Exploring substitutions in a nanobody against a YciI family protein

The starting design was a 119-residue nanobody modelled against a YciI family protein from Silvimonas. The structures and binding effects described here were all computed, not measured.

Target sequence: MRYLSVYTPDQQPQAGDVPCDEDNVRMGALIDEMVKAGVMLATDGLLPNSAADAQMHYHDGKLSVVDGPFAETKELIAGFAIIQVATKDEALYWNRRFMELAGPGRCDIRLMYDTSPMENFAAAAEAHA

Starting nanobody: QVQLQESGGGLVQSGGSLRLSCAASRNISTIFAMGWYRQAPGNQRELVASIFSGGSTLYVDSVKGRFTISRDIAENTVYLQMNSLNPEDTAVYYCKGENLIKGGFVAYWGKGTQVTVSS

Backbone model:
Amino acid sequence: MRYLSVYTPDQQPQAGDVPCDEDNVRMGALIDEMVKAGVMLATDGLLPNSAADAQMHYHDGKLSVVDGPFAETKELIAGFAIIQVATKDEALYWNRRFMELAGPGRCDIRLMYDTSPMENFAAAAEAHA
Amino acid sequence: QVQLQESGGGLVQSGGSLRLSCAASRNISTIFAMGWYRQAPGNQRELVASIFSGGSTLYVDSVKGRFTISRDIAENTVYLQMNSLNPEDTAVYYCKGENLIKGGFVAYWGKGTQVTVSS
Repeated sequence: MRYLSVYTPDQQPQAGDVPCDEDNVRMGALIDEMVKAGVMLATDGLLPNSAADAQMHYHDGKLSVVDGPFAETKELIAGFAIIQVATKDEALYWNRRFMELAGPGRCDIRLMYDTSPMENFAAAAEAHA
Repeated sequence: QVQLQESGGGLVQSGGSLRLSCAASRNISTIFAMGWYRQAPGNQRELVASIFSGGSTLYVDSVKGRFTISRDIAENTVYLQMNSLNPEDTAVYYCKGENLIKGGFVAYWGKGTQVTVSS
């Protein structure tokens, strides 16, 4: 089973915030554990709220675009992962491990199609890295 | 802030090899993720390979078996060994670093290095 996990923090980065070396080492160790277990298929982070961002809306045959930065920062995703697990409980376990390091927020954990024609990552799902 | 400097790009014939280097301004074992991205003319910047602070690696399918991402922690340098190059690999290659911070992630980008593969 493949899950898309999307992390939305309660707060965006604040001025003066700096990386904590210990947290980044622990997060790297978690990713390493997930890769060795064959769980991690893809992951990346998104940049903070900026003018490079946009929302596109399509309603009643009308299209509109709202450029960033957005006022509603608690709705902004900060990262994602695609994970390969045998059960929903395994997906919840790995996401709990992630959130304990990433901090207060929400993970949306969504079941994906099993037979995706997505070529870029299908073979990488075997976790040979 | 983390500063990233790429090197090792150039012109190479099809079937050839190149090794890209990304020198970081701080200890790379404390940078959550480092990776190589590439951008060909008219295309979006795309991920090529990633290496995490714990040492695990991920590759996109188009480069798997041909490219190897690695690092030397003592030199604060990440490498991309590119073998069996073909003209479709022609792009500007960018080094990216990513750290976890309170409430999100921050990214650091190098300026890029050109790789040109002739037929």

Numbering is sequential along each chain, rather than by an antibody scheme. The nanobody's Phe32 (CDR1) and Phe52 (CDR2) met at the target's helical Ile31, while Ser53 and Ser56 hydrogen-bonded to that helix. CDR3 lay along the target loop containing Pro13 and Pro19, and framework Tyr37 hydrogen-bonded to the target's Asp44. Each step changed the nanobody and was compared with the baseline, the best design so far.

The first step changed threonine 30 to valine and glycine 103 to tyrosine. Thr30 rested against target Asp21, and Gly103 grazed the target's Pro9–Pro13 stretch. Predicted affinity was higher, and the pair became the baseline. Val30 kept its contact, while Tyr103 lay against target Pro9, Gln11 and Pro104. Aromatic rings pair well with prolines, which may explain the gain.

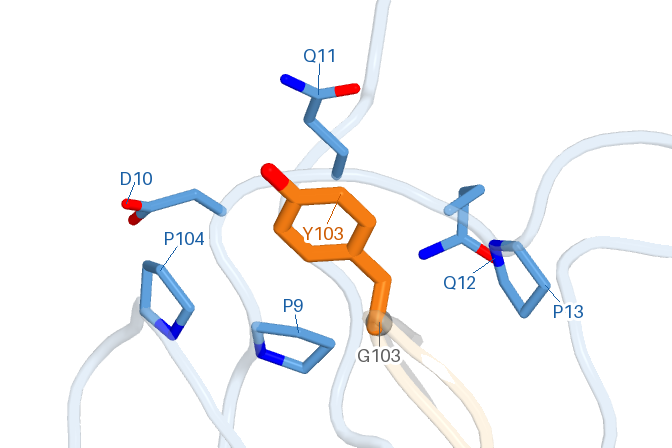
Glycine 103 to tyrosine near target Pro9, Gln11 and Pro104, with the old residue gray, the new orange and the target blue. Dashes in these pictures mark polar contacts in a single prediction; the description keeps to bonds found in a majority of the models.

Next came glycine 54 to aspartate, near target Gly28 and Asp32, and isoleucine 101 to leucine, where isoleucine touched target Pro13, Val18 and Pro19. Predicted affinity was far lower, and the nanobody could not be placed reliably. Repulsion from Asp32 is conceivable, but there were no contacts to check.

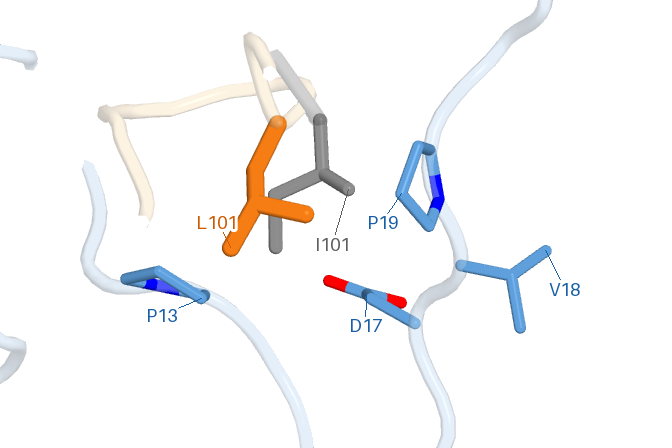
Isoleucine 101 to leucine beside target Pro13, Val18 and Pro19.

Serine 53 to tyrosine was paired with glycine 104 to phenylalanine. The serine hydrogen-bonded to the backbone of target Asn24, and the glycine skimmed target Pro13. The pair was predicted to be strongly deleterious. No dependable binding mode emerged, perhaps because two large rings were difficult to accommodate.

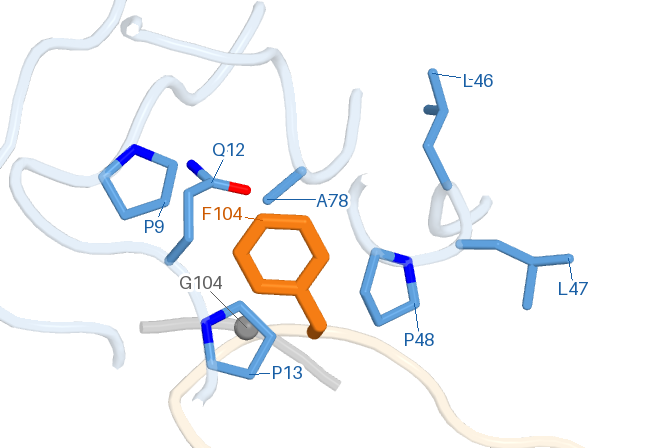
Glycine 104 to phenylalanine near target Pro9, Pro13 and Leu47.

The following step changed phenylalanine 32 to arginine and isoleucine 101 to valine. Phe32 covered target Asn24, Met27 and Ile31, while Ile101 sat on the proline-bearing loop. This variant was predicted to bind more weakly. Val101 traded target Val18 for Asp17, and Arg32 lost Ile31, a greasy partner that probably suits a charged side chain poorly.

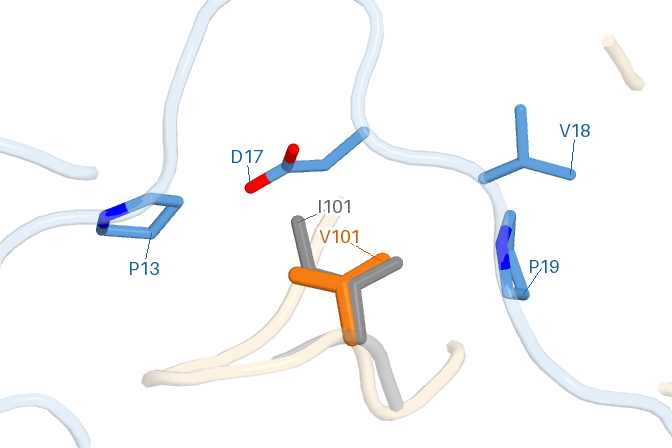
Isoleucine 101 to valine among target Pro13, Asp17, Val18 and Pro19.

Isoleucine 101 to valine was then combined with asparagine 99 to aspartate, where asparagine touched target Pro19 and Asn24. Predicted affinity rose, and both entered the baseline. Val101 again reached target Asp17, and Asp99 and the Val30 backbone each gained a hydrogen bond to target Asn24. Those bonds may have helped, and the result suggested that arginine had been the previous step's liability.

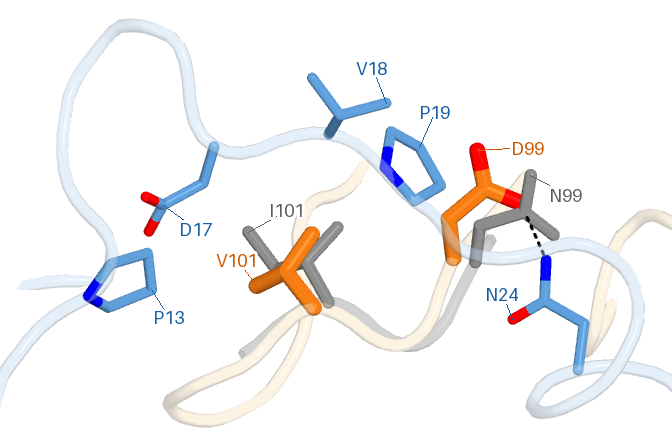
Isoleucine 101 to valine and asparagine 99 to aspartate, with target Pro13, Pro19 and Asn24.

Arginine 26 to serine and phenylalanine 52 to leucine followed. Arg26 formed a salt bridge with target Asp21, and Phe52 spanned target Ile31 and Thr43. Predicted affinity fell steeply. Ser26 had no lasting partner, Leu52 reached only Ile31, and the nanobody shifted, breaking Tyr37's bond to target Asp44. Either shortened side chain could have removed an anchor.

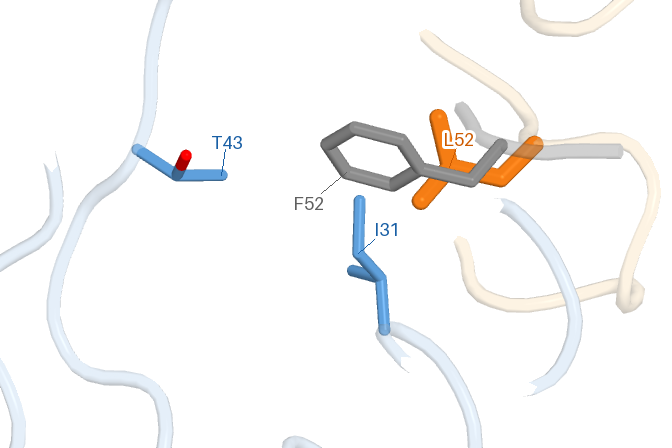
Phenylalanine 52 to leucine beside target Ile31 and Thr43.

Another step changed arginine 26 to lysine, at that salt bridge, and glycine 104 to isoleucine, where glycine brushed target Tyr7, Pro9 and Ala102. Modelled binding was much weaker. Lys26 preserved the bridge and Ile104 met target Pro13, but the nanobody's Leu100 lost target Asp23, Met27 and Ala102. Added bulk may have rearranged CDR3.

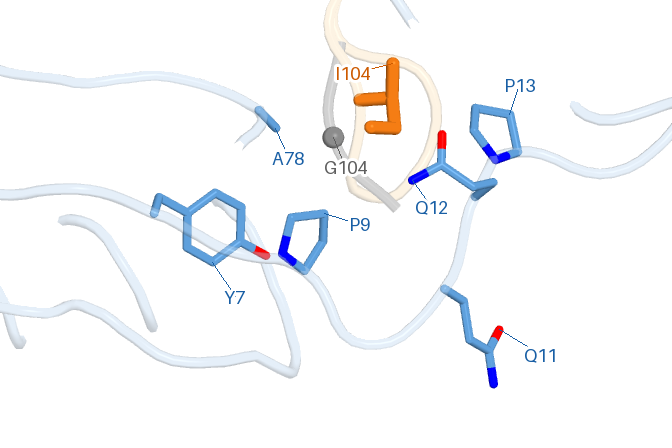
Glycine 104 to isoleucine near target Tyr7, Pro9 and Pro13.

Glutamate 98 to alanine accompanied tyrosine 103 to tryptophan. Glu98 scarcely reached target Gly45, while Tyr103 touched target Asp10 and Pro104 and hydrogen-bonded to Gln11. The pair was predicted to be neutral, so the baseline stood. Ala98 made no persistent contact. Trp103 added target Gln12 and Pro13 but lacked the hydrogen bond, possibly an even trade.

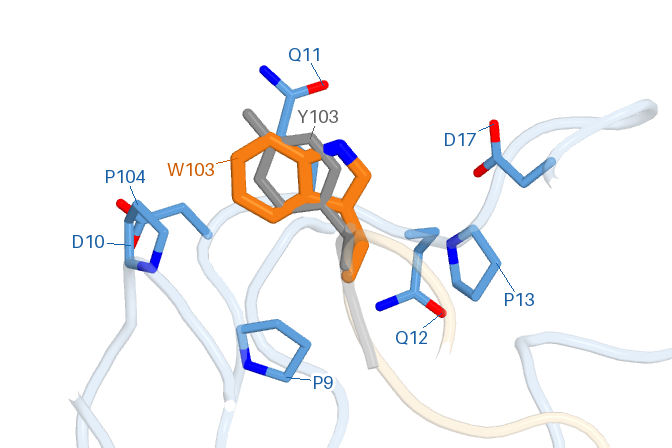
Tyrosine 103 to tryptophan with target Asp10, Gln11, Gln12, Pro13 and Pro104.

Serine 56 to arginine came with tyrosine 103 to histidine. Ser56 hydrogen-bonded to target Asp32 and touched Val35, while Tyr103 bridged target Gln11 and Pro104. The variant was predicted to bind far more weakly. Arg56 formed a salt bridge with Asp32 but approached the target's positive Lys36, and His103 retained only Gln11. Repulsion and reduced coverage may both have mattered.

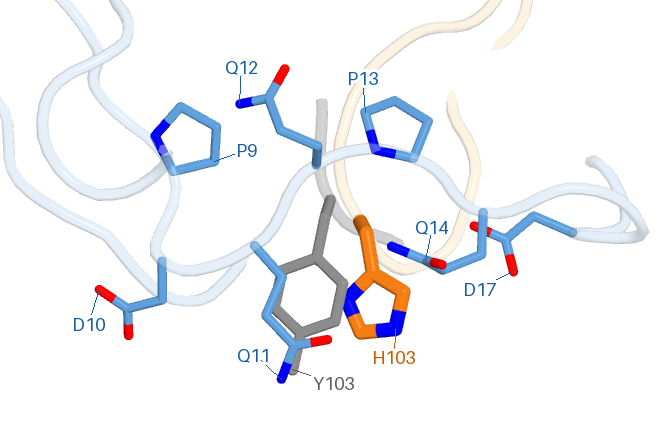
Tyrosine 103 to histidine along the target's Pro9–Gln14 stretch.

Alanine 33 to glutamine and glutamate 98 to glycine involved positions with little contact, Glu98 only skimming target Gly45. The combination was predicted to be beneficial and became the baseline. Neither new residue engaged the target consistently, so the contacts did not explain the gain. Glu98 had originally lain near the target's like-charged Asp44, but removing its charge in the alanine-containing pair had brought no net benefit.

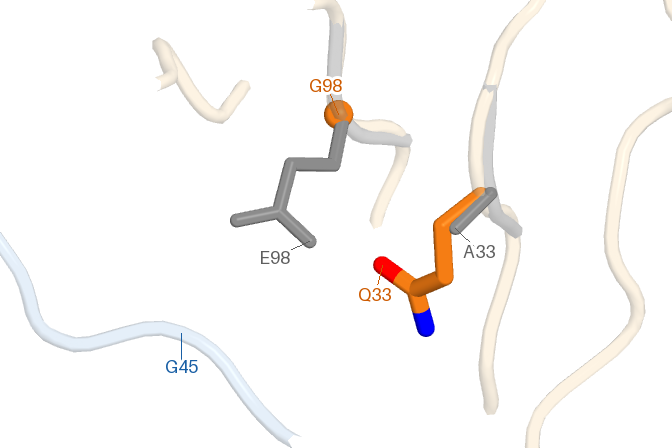
Glutamate 98 to glycine and alanine 33 to glutamine, with target Gly45.

Serine 29 to arginine was tried with serine 56 to threonine. Ser29 grazed target Val25, and Ser56 bonded to target Asp32 through both side chain and backbone. Predicted affinity was lower. Arg29 stayed peripheral, Thr56 lost the backbone bond, and nearby Leu58 left target Met40. Threonine's extra methyl may have disturbed a close fit.

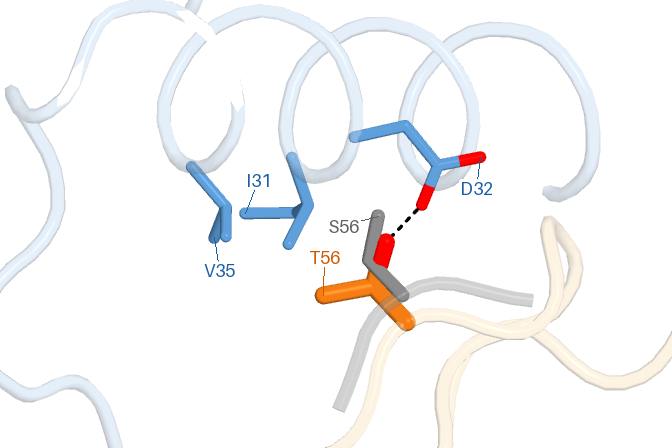
Serine 56 to threonine beside target Ile31, Asp32 and Val35.

Threonine 57 to asparagine, at the fringe of target Val35, was paired with tyrosine 103 to valine, where tyrosine covered target Pro9, Gln11 and Pro104. Predicted affinity dropped sharply. Asn57 remained marginal, and Val103 touched only Gln11, apparently too short to reach the prolines.

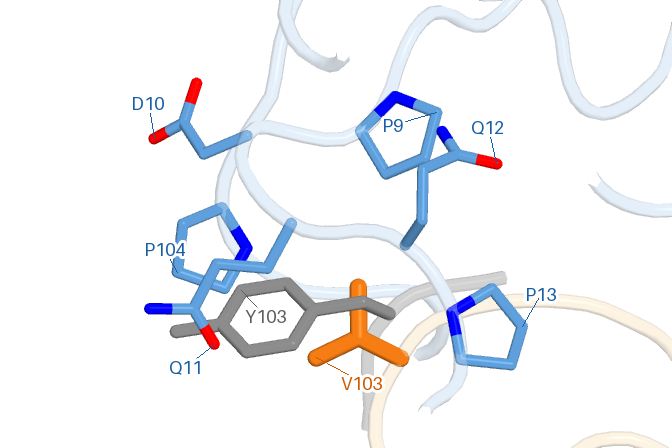
Tyrosine 103 to valine near target Pro9, Gln11 and Pro104.

Isoleucine 31 to aspartate came next, with tyrosine 103 to phenylalanine. The nanobody's Ile31 brushed target Asn24, and Tyr103 held the same three partners. Much weaker binding was predicted. Phe103 kept only target Gln11, hinting that tyrosine's hydroxyl helped seat the ring. Asp31 stayed marginal, but neighbouring Val30 lost its bond to Asn24, so either substitution could have been responsible.

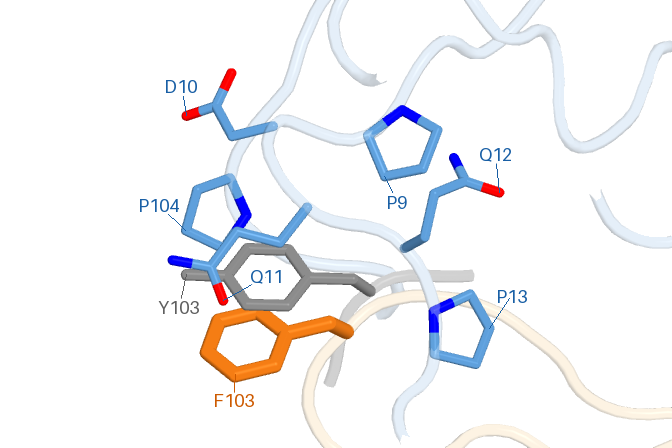
Tyrosine 103 to phenylalanine near target Pro9, Gln11 and Pro104.

Phenylalanine 32 to serine joined tyrosine 103 to histidine. Phe32 lay across target Asn24, Met27, Gly28 and Ile31, and Tyr103 lay between target Pro9 and Pro104. The pair was predicted to be highly deleterious. Ser32 lost Gly28 and Ile31, and His103 lost both prolines. Its hydrogen bonds to target Gln11 and Asp17 seemingly could not replace the lost packing.

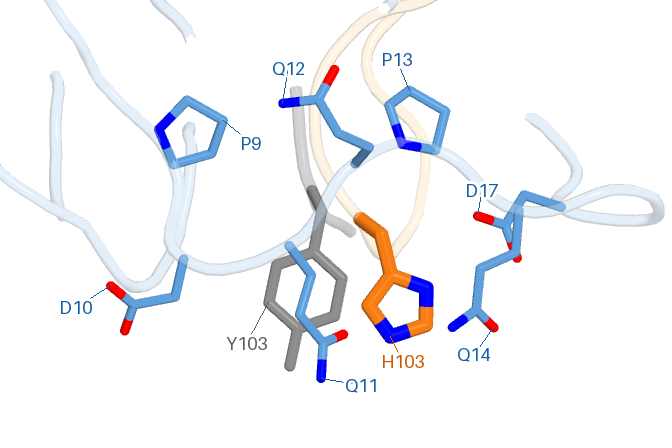
Tyrosine 103 to histidine with target Pro9, Gln11 and Asp17.

Serine 29 to tyrosine, at the edge of target Val25, was combined with phenylalanine 32 to methionine, on the same target helix. Predicted affinity was far lower. Tyr29 found no real partner, and Met32 lost target Gly28 and Ile31. With arginine and serine also missing Ile31, the site appeared to need a broad ring rather than hydrophobicity alone.

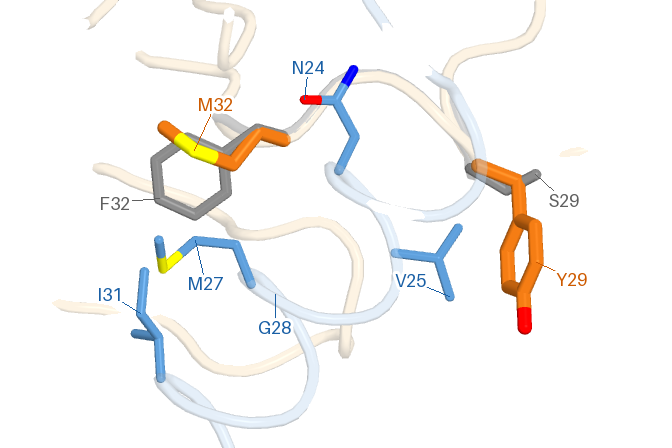
Phenylalanine 32 to methionine and serine 29 to tyrosine beside target Val25, Met27, Gly28 and Ile31.

Phenylalanine 52 to leucine was then tested with glycine 104 to tryptophan. Phe52 touched target Ile31 and Thr43, and Gly104 lightly met target Tyr7, Pro9 and Ala78. The design was predicted to bind more weakly. Trp104 made extensive contacts, including target Pro13, Leu47 and Ile77, but Leu52 lost Thr43 and the nanobody shifted. Losing the framework's hold on target Asp44 may have outweighed the new packing.

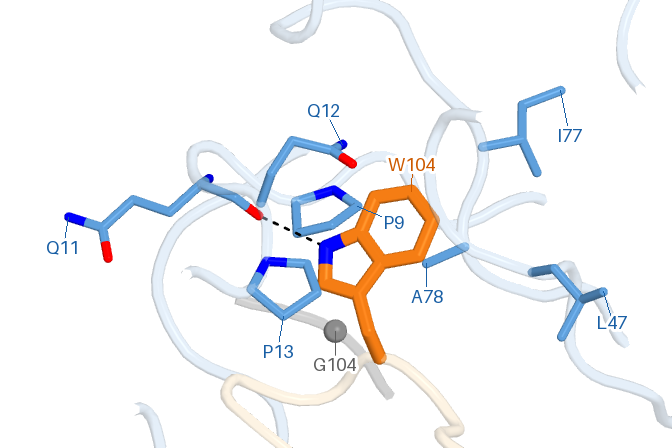
Glycine 104 to tryptophan among target Pro9, Pro13, Leu47, Ile77 and Ala78.

Phenylalanine 52 to methionine, at the same site, was paired with phenylalanine 105 to valine, where the ring rested on target Phe98. Predicted affinity decreased greatly. Met52 lost target Thr43, Val105 left Phe98, and the nanobody again moved off target Asp44. Every replacement of Phe52 had coincided with such a shift, suggesting that its ring helped set the orientation.

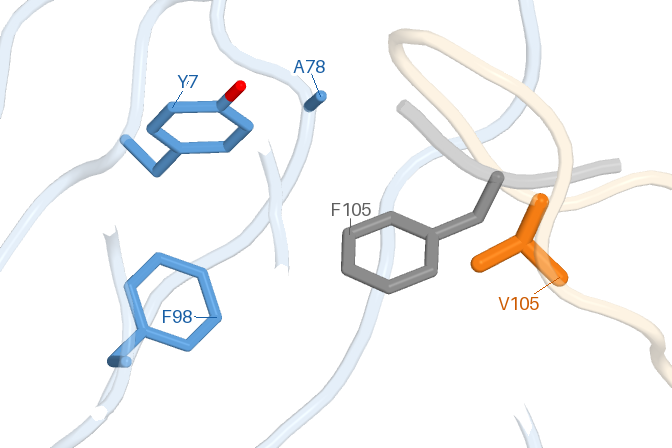
Phenylalanine 105 to valine near target Tyr7, Ala78 and Phe98.

The best design carried Val30, Gln33, Gly98, Asp99, Val101 and Tyr103. It was predicted to bind far more tightly than the start, with moderate confidence in the modelled interface.

Final nanobody: QVQLQESGGGLVQSGGSLRLSCAASRNISVIFQMGWYRQAPGNQRELVASIFSGGSTLYVDSVKGRFTISRDIAENTVYLQMNSLNPEDTAVYYCKGGDLVKYGFVAYWGKGTQVTVSS

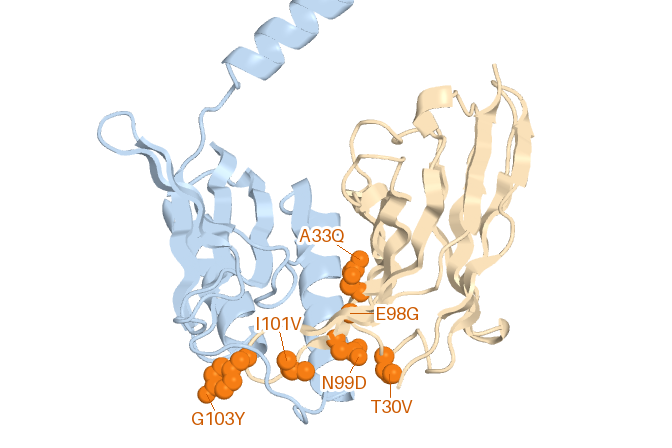
The final complex, with the target pale blue, the nanobody pale orange and substituted side chains as orange spheres.

For this target, the predictions favored aromatic coverage: nanobody Phe32 and Phe52 around target Ile31, Phe105 on target Phe98, and tyrosine, or perhaps tryptophan, at 103 reaching target Pro104. They also favored compact Val101 between the target's Pro13 and Pro19, and polar anchors from Asp99 and Ser53 to target Asn24, Ser56 to target Asp32, Arg26 to target Asp21, and Tyr37 to target Asp44. They disfavored shrinking or removing those rings, enlarging Ser53 or Ser56, and replacing Gly54 or Gly104, even when new contacts appeared. Because substitutions came in pairs, each individual preference remained an inference.